The target is the head-to-tail connector complex protein from Kagunavirus.

Target sequence: MSTAFSKRMQGVGTRLLTKFGSTVSLIRAGSKVWDEVLGEYVWSDDEVLPLKAVPVPVNAGLVNGMTIQAGDMIVKADCSVVPKMEDKVQFGGEQWSIVAIEKKMVNDDVVAYFIQVRK

Starting binder: SEVDRVIRDYLAAEPDPRKRRTFLRLARLVLEKGRRNPSVSEEELVDLVAAAIFAVEIFGEVPLSALERYIRA

The two are predicted to dock like this:
């Protein structure tokens, strides 16, 4: 498949998840930022980034008690927001920690992120 | 046409019979939409084929009935 088609896949993924996805947010902690007026570092506010995503349970047959635990979820997201391991994911009124991030690729383009999360 | 070419290219490259069967069902709906609605652009039909590929390859468990309704609309 061509590079133009993989870019089309990215756009289609965003549209499908916008239409059929759930209310999901990615929470990115603030960091120390130099404040030129104060002459010192201050903490920036946390960022709340809407994710175009759908959370699903991990496949029960894959639970091994180590890398995949009972109660883990997979957040299937488009590529518009790049997740980091230090981010949190919020849905269903609960906040989840990221355990692993899997890129879903077509050619050299990321078209989706599958984010394994745990309470 | 480009729609037909994208469909053939996917089927030629995908050996998994479950993915092929699911994709063929969706692809037939896209082709029927094009046949019944001459005003629908080829670009829109290619987008629907890409949506079918995305559903089959990336999610694997996307509700097919919802996607079928989306294509038929």
């Amino acid at each position: 498949m061509s590079t133009a088609f993989s870019k089309r896949m990215q756009g289609v993924g965003t549209r499908l998840l916008t239409k059929f996805g759930s209310t999901v947010s990615l929470i990115r902690a603030g960091s120390k930022v130099w404040d030129e007026v104060l002459g010192e570092y201050v903490w920036s506010d946390d960022e709340v980034l809407p994710l175009k995503a759908v959370p699903v349970p991990v496949n029960a047959g894959l639970v091994n008690g180590m890398t995949i635990q009972a109660g883990d979820m997979i957040v299937k997201a488009d590529c518009s927001v790049v997740p980091k391991m230090e981010d949190k994911v919020q849905f269903g009124g609960e906040q989840w920690s990221i355990v692993a991030i899997e890129k879903k690729m077509v050619n050299d383009d990321v078209v989706a992120y599958f984010i394994q999360v745990r309470k | 046409s480009e729609v037909d070419r994208v469909i053939r290219d996917y089927l030629a490259a995908e050996p998994d019979p479950r993915k092929r069967r699911t994709f063929l069902r969706l692809a037939r709906l896209v082709l029927e939409k094009g046949r019944r609605n001459p005003s629908v652009s080829e670009e829109e039909l290619v987008d629907l084929v890409a949506a079918a590929i995305f559903a089959v390859e990336i999610f694997g468990e996307v509700p097919l009935s919802a996607l079928e309704r989306y294509i038929r609309a």

Every structure and outcome described here is a model's prediction, and none comes from an experiment.

With E43Q, F54L and E61M, predicted binding holds at about the level of the starting binder, our baseline. In the binder's third helix, Phe54 lies against the target's Met9, Gly13 and Leu16, whereas the smaller leucine touches Met9 and Val12. Binder Gln43 adds a hydrogen bond to target Arg8, and loop position 61 makes no lasting contact as either glutamate or methionine. Small gains and losses may be cancelling out, and the baseline stays.

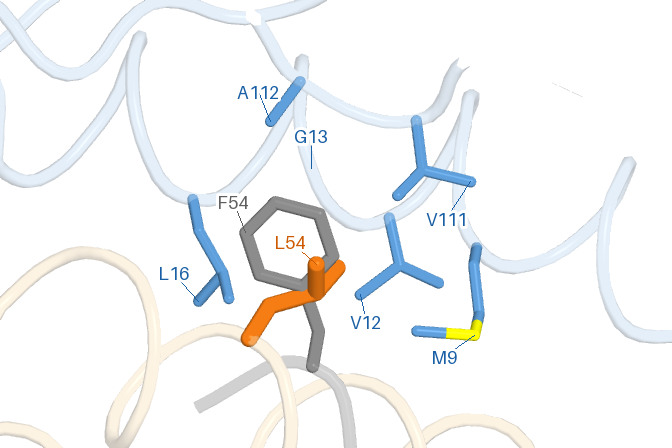
F54L, with the old side chain in gray, the new one in orange, and target residues including Met9, Val12, Gly13 and Leu16 in blue. Throughout, dashed lines are the polar contacts of just the one model drawn; only those that persist from model to model count as bonds in the text.

Here A50M is examined. Modelled binding is essentially unaffected by it. Ala50, also in the binder's third helix, rests against the target's Phe5 and Arg8. Methionine keeps those partners and reaches target Met9, but binder Ile53 loses touch with Phe5. There seems to be room for a longer nonpolar side chain without any reward for it, so alanine remains.

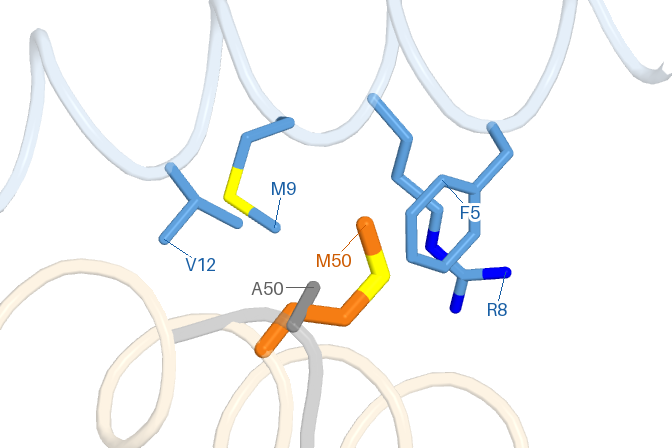
A50M beside the target's Phe5, Arg8, Met9 and Val12.

Were the binder to take on F54M, the expected result would be little change in binding. Methionine keeps the phenylalanine's contact with target Met9, gives up Gly13 and Leu16, and finds Val111 instead. A flexible hydrophobic chain can apparently stand in for the ring in this design, but the substitution is not kept.

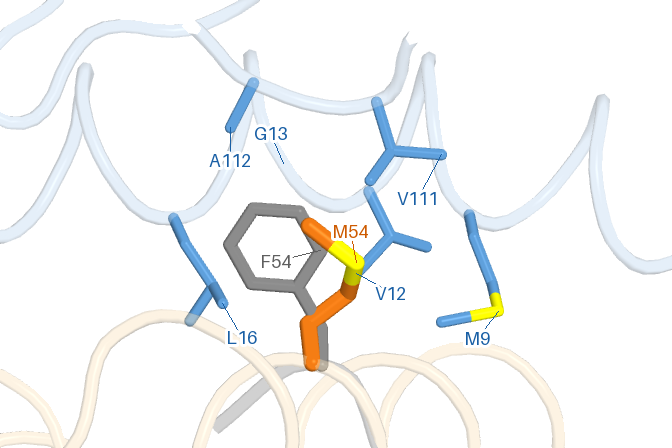
F54M among target residues including Met9, Gly13, Leu16 and Val111.

E43Q alone, compared with the baseline, is predicted to preserve affinity. Glu43, in the binder's third helix, only grazes target Arg8, and glutamine does the same in this variant. Removing a negative charge near an arginine might sound costly, but such a loose pairing probably contributes little. The baseline keeps its glutamate.

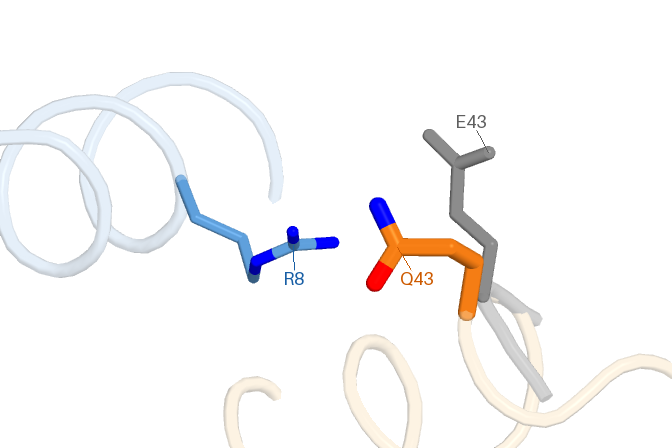
E43Q next to the target's Arg8.

If the binder undergoes A50K, its complex with the target is predicted to form far less readily. The variant has no reliable bound structure, so any explanation must start from Ala50's old neighbors, the target's Phe5 and Arg8. Since methionine fits here, length alone is an unlikely culprit. More plausibly, lysine brings a positive charge into a packed spot beside a positive arginine. It is dropped.

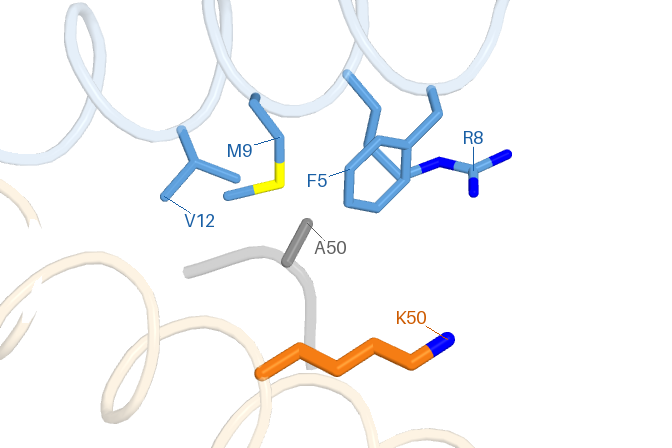
A50K with the target's Phe5, Arg8, Met9 and Val12.

With F59W, L67M and Y70R, computed binding worsens. Phe59, in the loop after the binder's third helix, normally touches target Leu17 and Val54 and makes a backbone hydrogen bond to Lys76. In the binder's fourth helix, Leu67 skims target Leu16, and Tyr70 skims Lys19 and Phe20. The variant's placement is too uncertain to show new contacts. Tryptophan may crowd its site, or arginine may repel target Lys19, but the effects cannot be separated. The baseline stands.

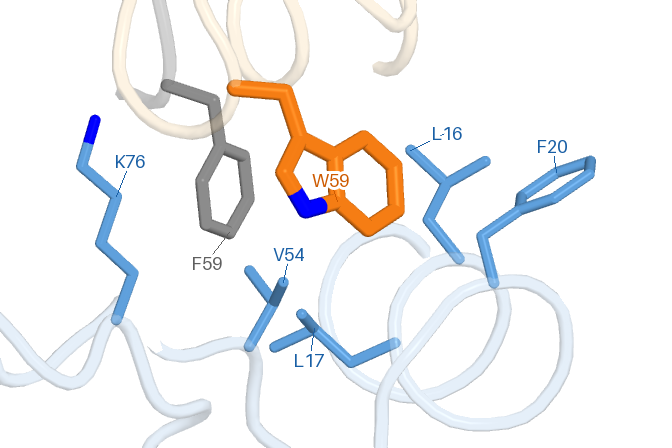
F59W near the target's Leu16, Leu17, Phe20, Val54 and Lys76.

Here L29I, A55H and F59L are examined together. Predicted binding is greatly enhanced, and this variant becomes the baseline. Binder Leu59 retains the contact with target Leu17 and the backbone hydrogen bond to Lys76, and now leans on Lys76 in place of Val54. Nearby, binder Glu61 settles against the target's Val56 and Lys76, forming a salt bridge with the lysine.

Neither position 29, in the binder's second helix, nor position 55, in its third, has a steady target partner before or after. One reading is that the smaller residue at 59 lets the loop sit more snugly, though no single substitution can claim the gain.

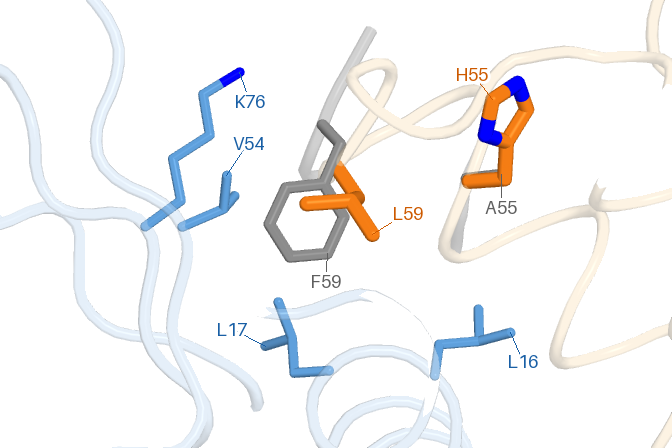
F59L and A55H, shown with the target's Leu16, Leu17, Val54 and Lys76.

Were this baseline to take on F54L, V62M and A66T, the result would be a large predicted loss of binding. Binder Phe54 spans the target's Met9, Gly13, Leu16 and Ala112, while leucine reaches only Met9 and Val12. Binder Ala51 also parts from target Leu16. Binder positions 62, in the loop, and 66, in the fourth helix, still meet target Phe20 with their larger side chains. F54L is tolerated in the first variant, so the cost may come from the extra bulk around Phe20 or from the changed baseline. None of these is kept.

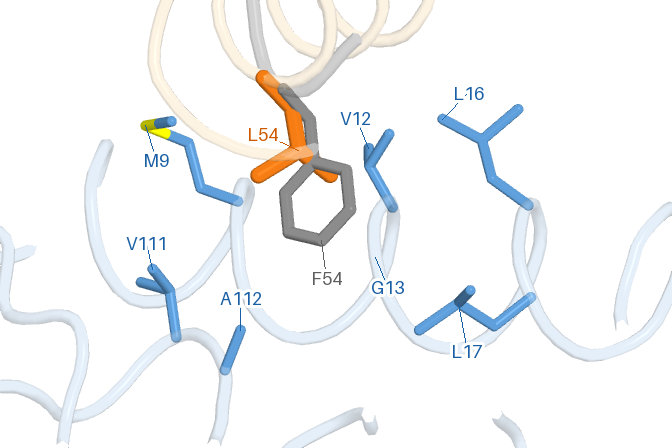
F54L among target residues including Met9, Val12, Leu16 and Ala112.

H55Y, compared with the baseline, is predicted to enhance affinity, and it is carried forward. The contacts do not explain this, because neither histidine nor tyrosine at this third-helix position consistently touches the target. Tyrosine might help the binder hold its shape, but that is conjecture.

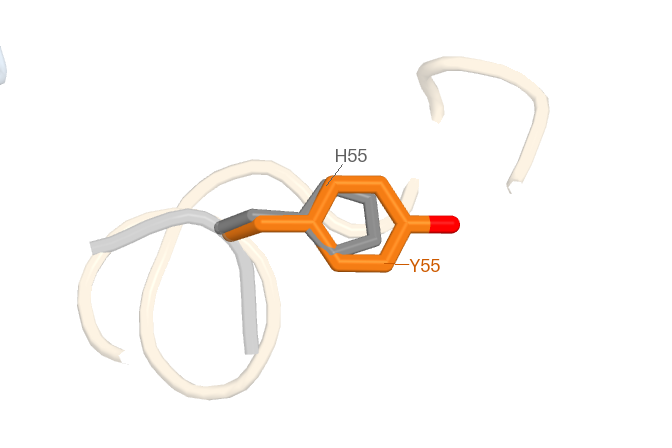
H55Y on the binder, with no target residue near enough to draw.

If the binder undergoes F54I, the complex is expected to form less readily. Binder Phe54 now covers the target's Met9, Gly13, Leu16, Leu17 and Ala112. Isoleucine keeps Met9 and Leu16 and adds Val12, but lets go of the rest, and binder Glu61 no longer nestles against target Lys76.

A glycine leaves a hollow on a helix surface, which a flat ring may fill better than a short, branched chain. Given that the starting binder accepts leucine and methionine, this fit may matter more in the present baseline, or isoleucine's shape may be especially awkward. Phe54 stays.

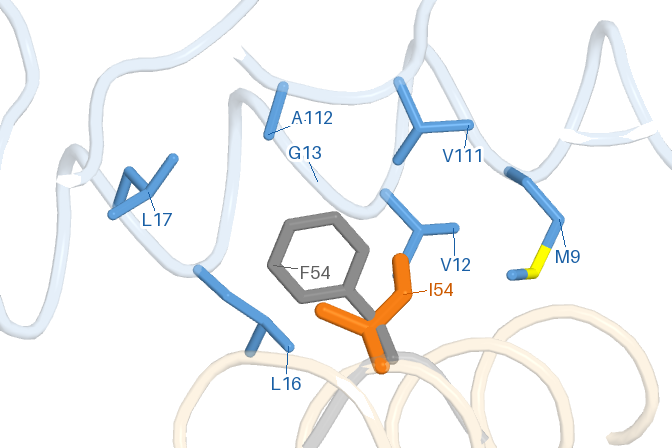
F54I facing target residues including Met9, Gly13, Leu17 and Ala112.

With D4E, E43D and E61D, modelled binding holds. Each substitution keeps a negative charge and changes only its reach. Binder Asp43 adds a salt bridge to the existing backbone hydrogen bond with target Arg8. Binder Asp61 packs less against target Lys76 but keeps that salt bridge and the contact with Val56. Position 4, in the binder's first helix, stays out of the interface. Exact length seems unimportant for this set of acids, and the baseline is unchanged.

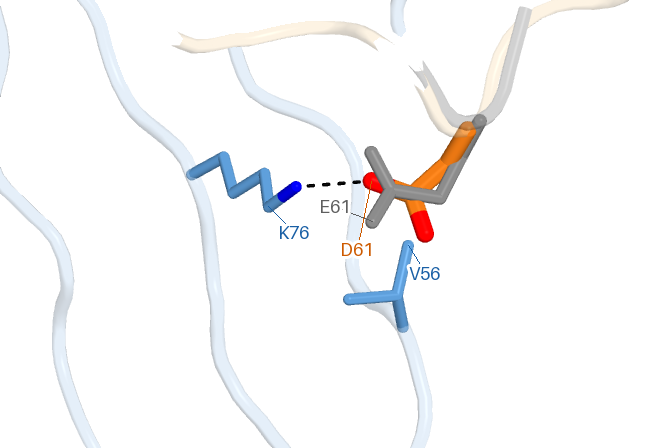
E61D beside the target's Val56 and Lys76.

Here A50I is examined. Computed binding is largely unaffected by it. Isoleucine adds the target's Met9 and Val12 to alanine's partners, Phe5 and Arg8, while the binder's Val6 and Ile53 both lose contact with Phe5. As with methionine, a larger side chain appears to gain its contacts at its neighbors' expense. Alanine is retained.

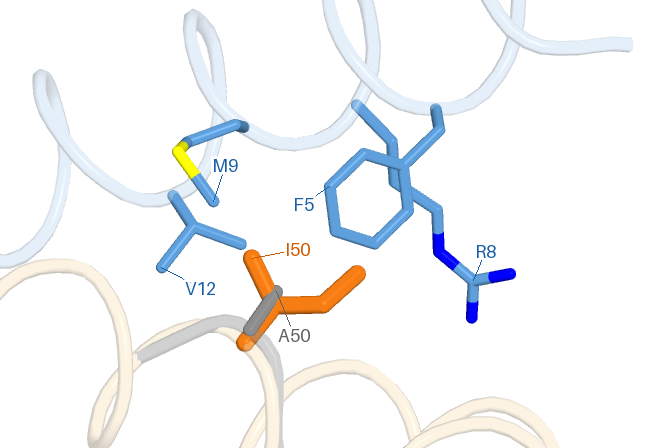
A50I against the target's Phe5, Arg8, Met9 and Val12.

Were the binder to take on D47T, A50L and Y70E, the expected result would be a steep loss of binding. Asp47, in the binder's third helix, forms salt bridges with target Arg8 and Arg15, whereas threonine offers just a hydrogen bond to Arg8. Binder Leu50 reaches target Met9, but the binder's Val6 and Ile53 lose their hold on that end of the target helix. Binder Tyr70 lies across target Leu16, Lys19 and Phe20, and glutamate there gives up Leu16 while gaining a salt bridge to Lys19.

That pairing does not rescue the variant, nor does a new one between binder Glu44 and target Arg15. Both the missing aspartate and the lost hydrophobic packing could contribute, and the baseline stays.

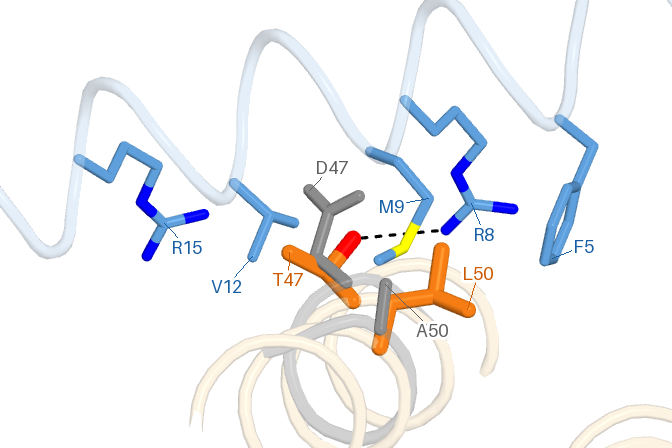
A50L and D47T with the target's Phe5, Arg8, Met9, Val12 and Arg15.

The combination of F54I, V62S and Y70R is predicted to reduce affinity sharply relative to the baseline. No dependable bound arrangement emerges. F54I is already costly alone, and the other substitutions alter binder residues that cover target Phe20. Serine at 62 removes nonpolar surface, while arginine at 70 would put a positive charge near target Lys19. Either may deepen the loss, and the variant is set aside.

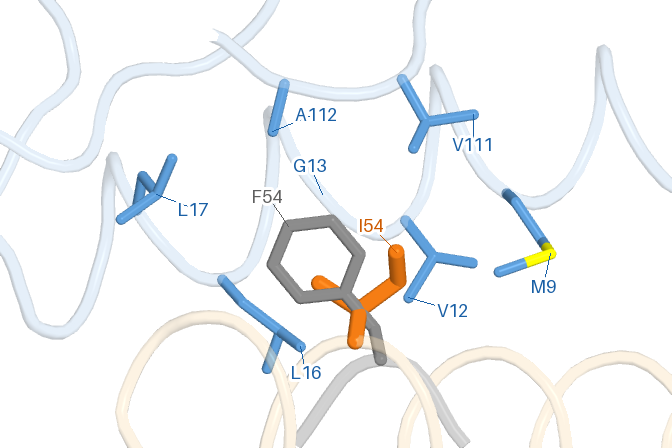
F54I with target residues including Met9, Val12, Gly13 and Leu16.

If the binder undergoes F54W, E61R and A66S, the complex is predicted to form less readily. Binder Trp54 keeps all of the phenylalanine's partners, adds target Val12 and hydrogen bonds to the backbone of Met9. Binder Ser66 still touches target Phe20. However, binder Arg61 retains only target Val56, losing the salt bridge to Lys76, and binder Leu59 slips off target Leu17. Reversing a charge beside a lysine is a plausible cause, though the larger ring or the serine could share the blame. The baseline is kept.

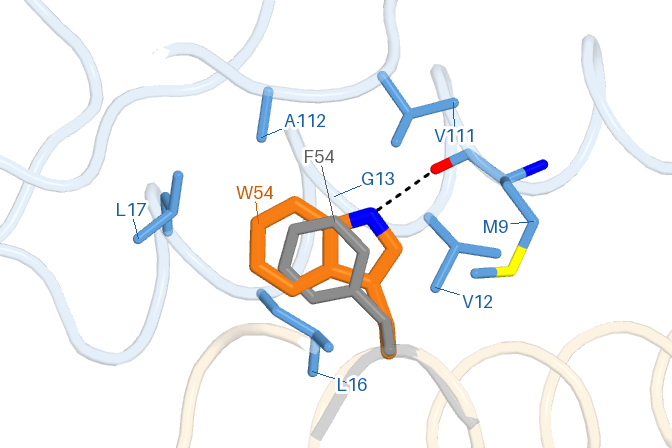
F54W among target residues including Met9, Val12, Gly13 and Leu17.

With I53N, L59V and Y70A, predicted binding worsens dramatically. In the baseline, Ile53 of the binder's third helix meets target Phe5 and Met9, binder Leu59 meets Leu17, and binder Tyr70 covers Leu16, Lys19 and Phe20. The variant cannot be placed on the target with confidence. Each substitution makes a side chain smaller or more polar, which probably thins the hydrophobic contact all along the target helix. None is adopted.

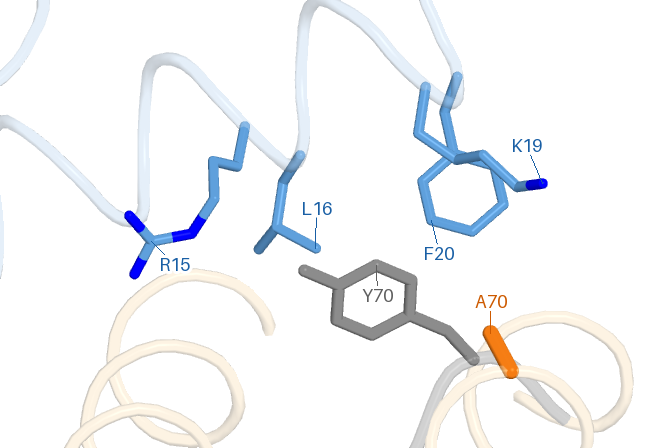
Y70A, with the variant laid onto the earlier design's pose, near the target's Arg15, Leu16, Lys19 and Phe20.

Here V6F, F54N and L67V are examined. Modelled binding is severely diminished by them, and the bound geometry is again uncertain. Asparagine puts a small polar group where binder Phe54 lies on the nonpolar patch around target Gly13, which seems a poor match. Still, a bulky ring replacing Val6 in the binder's first helix could crowd target Phe5. Binder Leu67 only brushes target Leu16, but valine is generally less suited to a helix. The baseline stays.

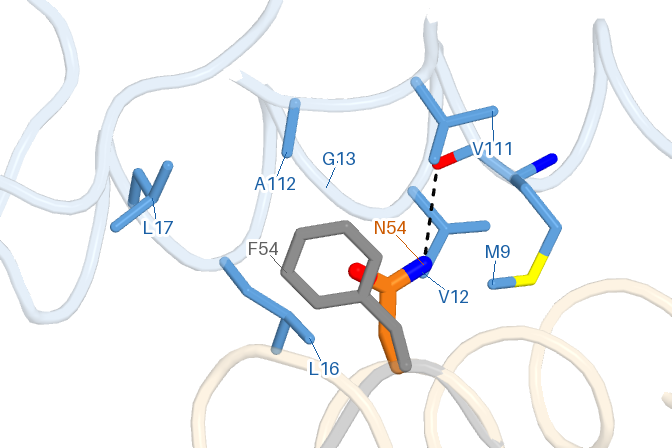
F54N facing target residues including Met9, Gly13, Leu16 and Ala112.

The best design overall is the baseline established by H55Y. It differs from the start by L29I, A55Y and F59L, and it is predicted to bind far better, with a confidently modelled interface.

Final binder: SEVDRVIRDYLAAEPDPRKRRTFLRLARIVLEKGRRNPSVSEEELVDLVAAAIFYVEILGEVPLSALERYIRA

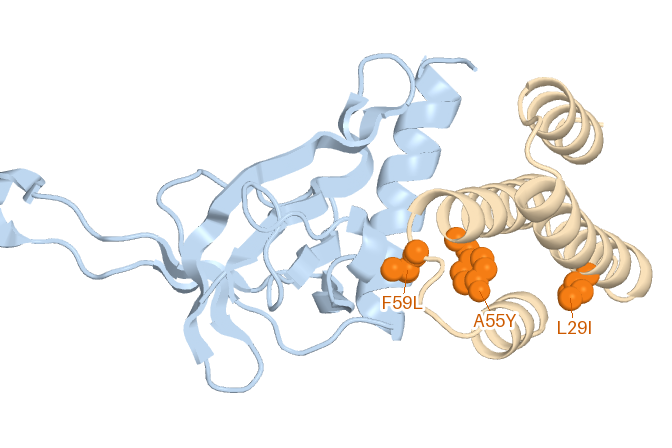
The whole final complex, with the target in pale blue, the binder in pale orange, and the side chains that differ from the start as orange spheres.

For this target, the predictions favor a hydrophobic strip laid along the helix that runs through its Phe5 and Phe20. At the center, binder Phe54 covers the patch around target Gly13, and no variant replacing it does better. Toward one end, the binder's Val6, Ala50 and Ile53 gather around target Phe5. Alanine is enough at 50, although methionine and isoleucine are tolerated. At the other end, the binder's Val62, Ala66 and Tyr70 cover target Phe20, though their individual importance is less certain because they change only in combinations.

Around that strip, the favored designs meet the target's positive charges with acids: binder Asp47 for target Arg8 and Arg15, and glutamate or aspartate at binder position 61 for target Lys76. The predictions also favor leucine at binder position 59, in the company of Ile29, and prefer tyrosine to histidine at 55 even without a direct contact.

The clearest things to avoid in the binder are lysine at 50 and isoleucine at 54, each of which lowers predicted affinity alone. The combined variants also caution against a positive charge at 61 or 70, and against small or polar replacements along the hydrophobic strip. Extra contacts are no guarantee of better predicted binding, so check what a larger side chain costs its neighbors.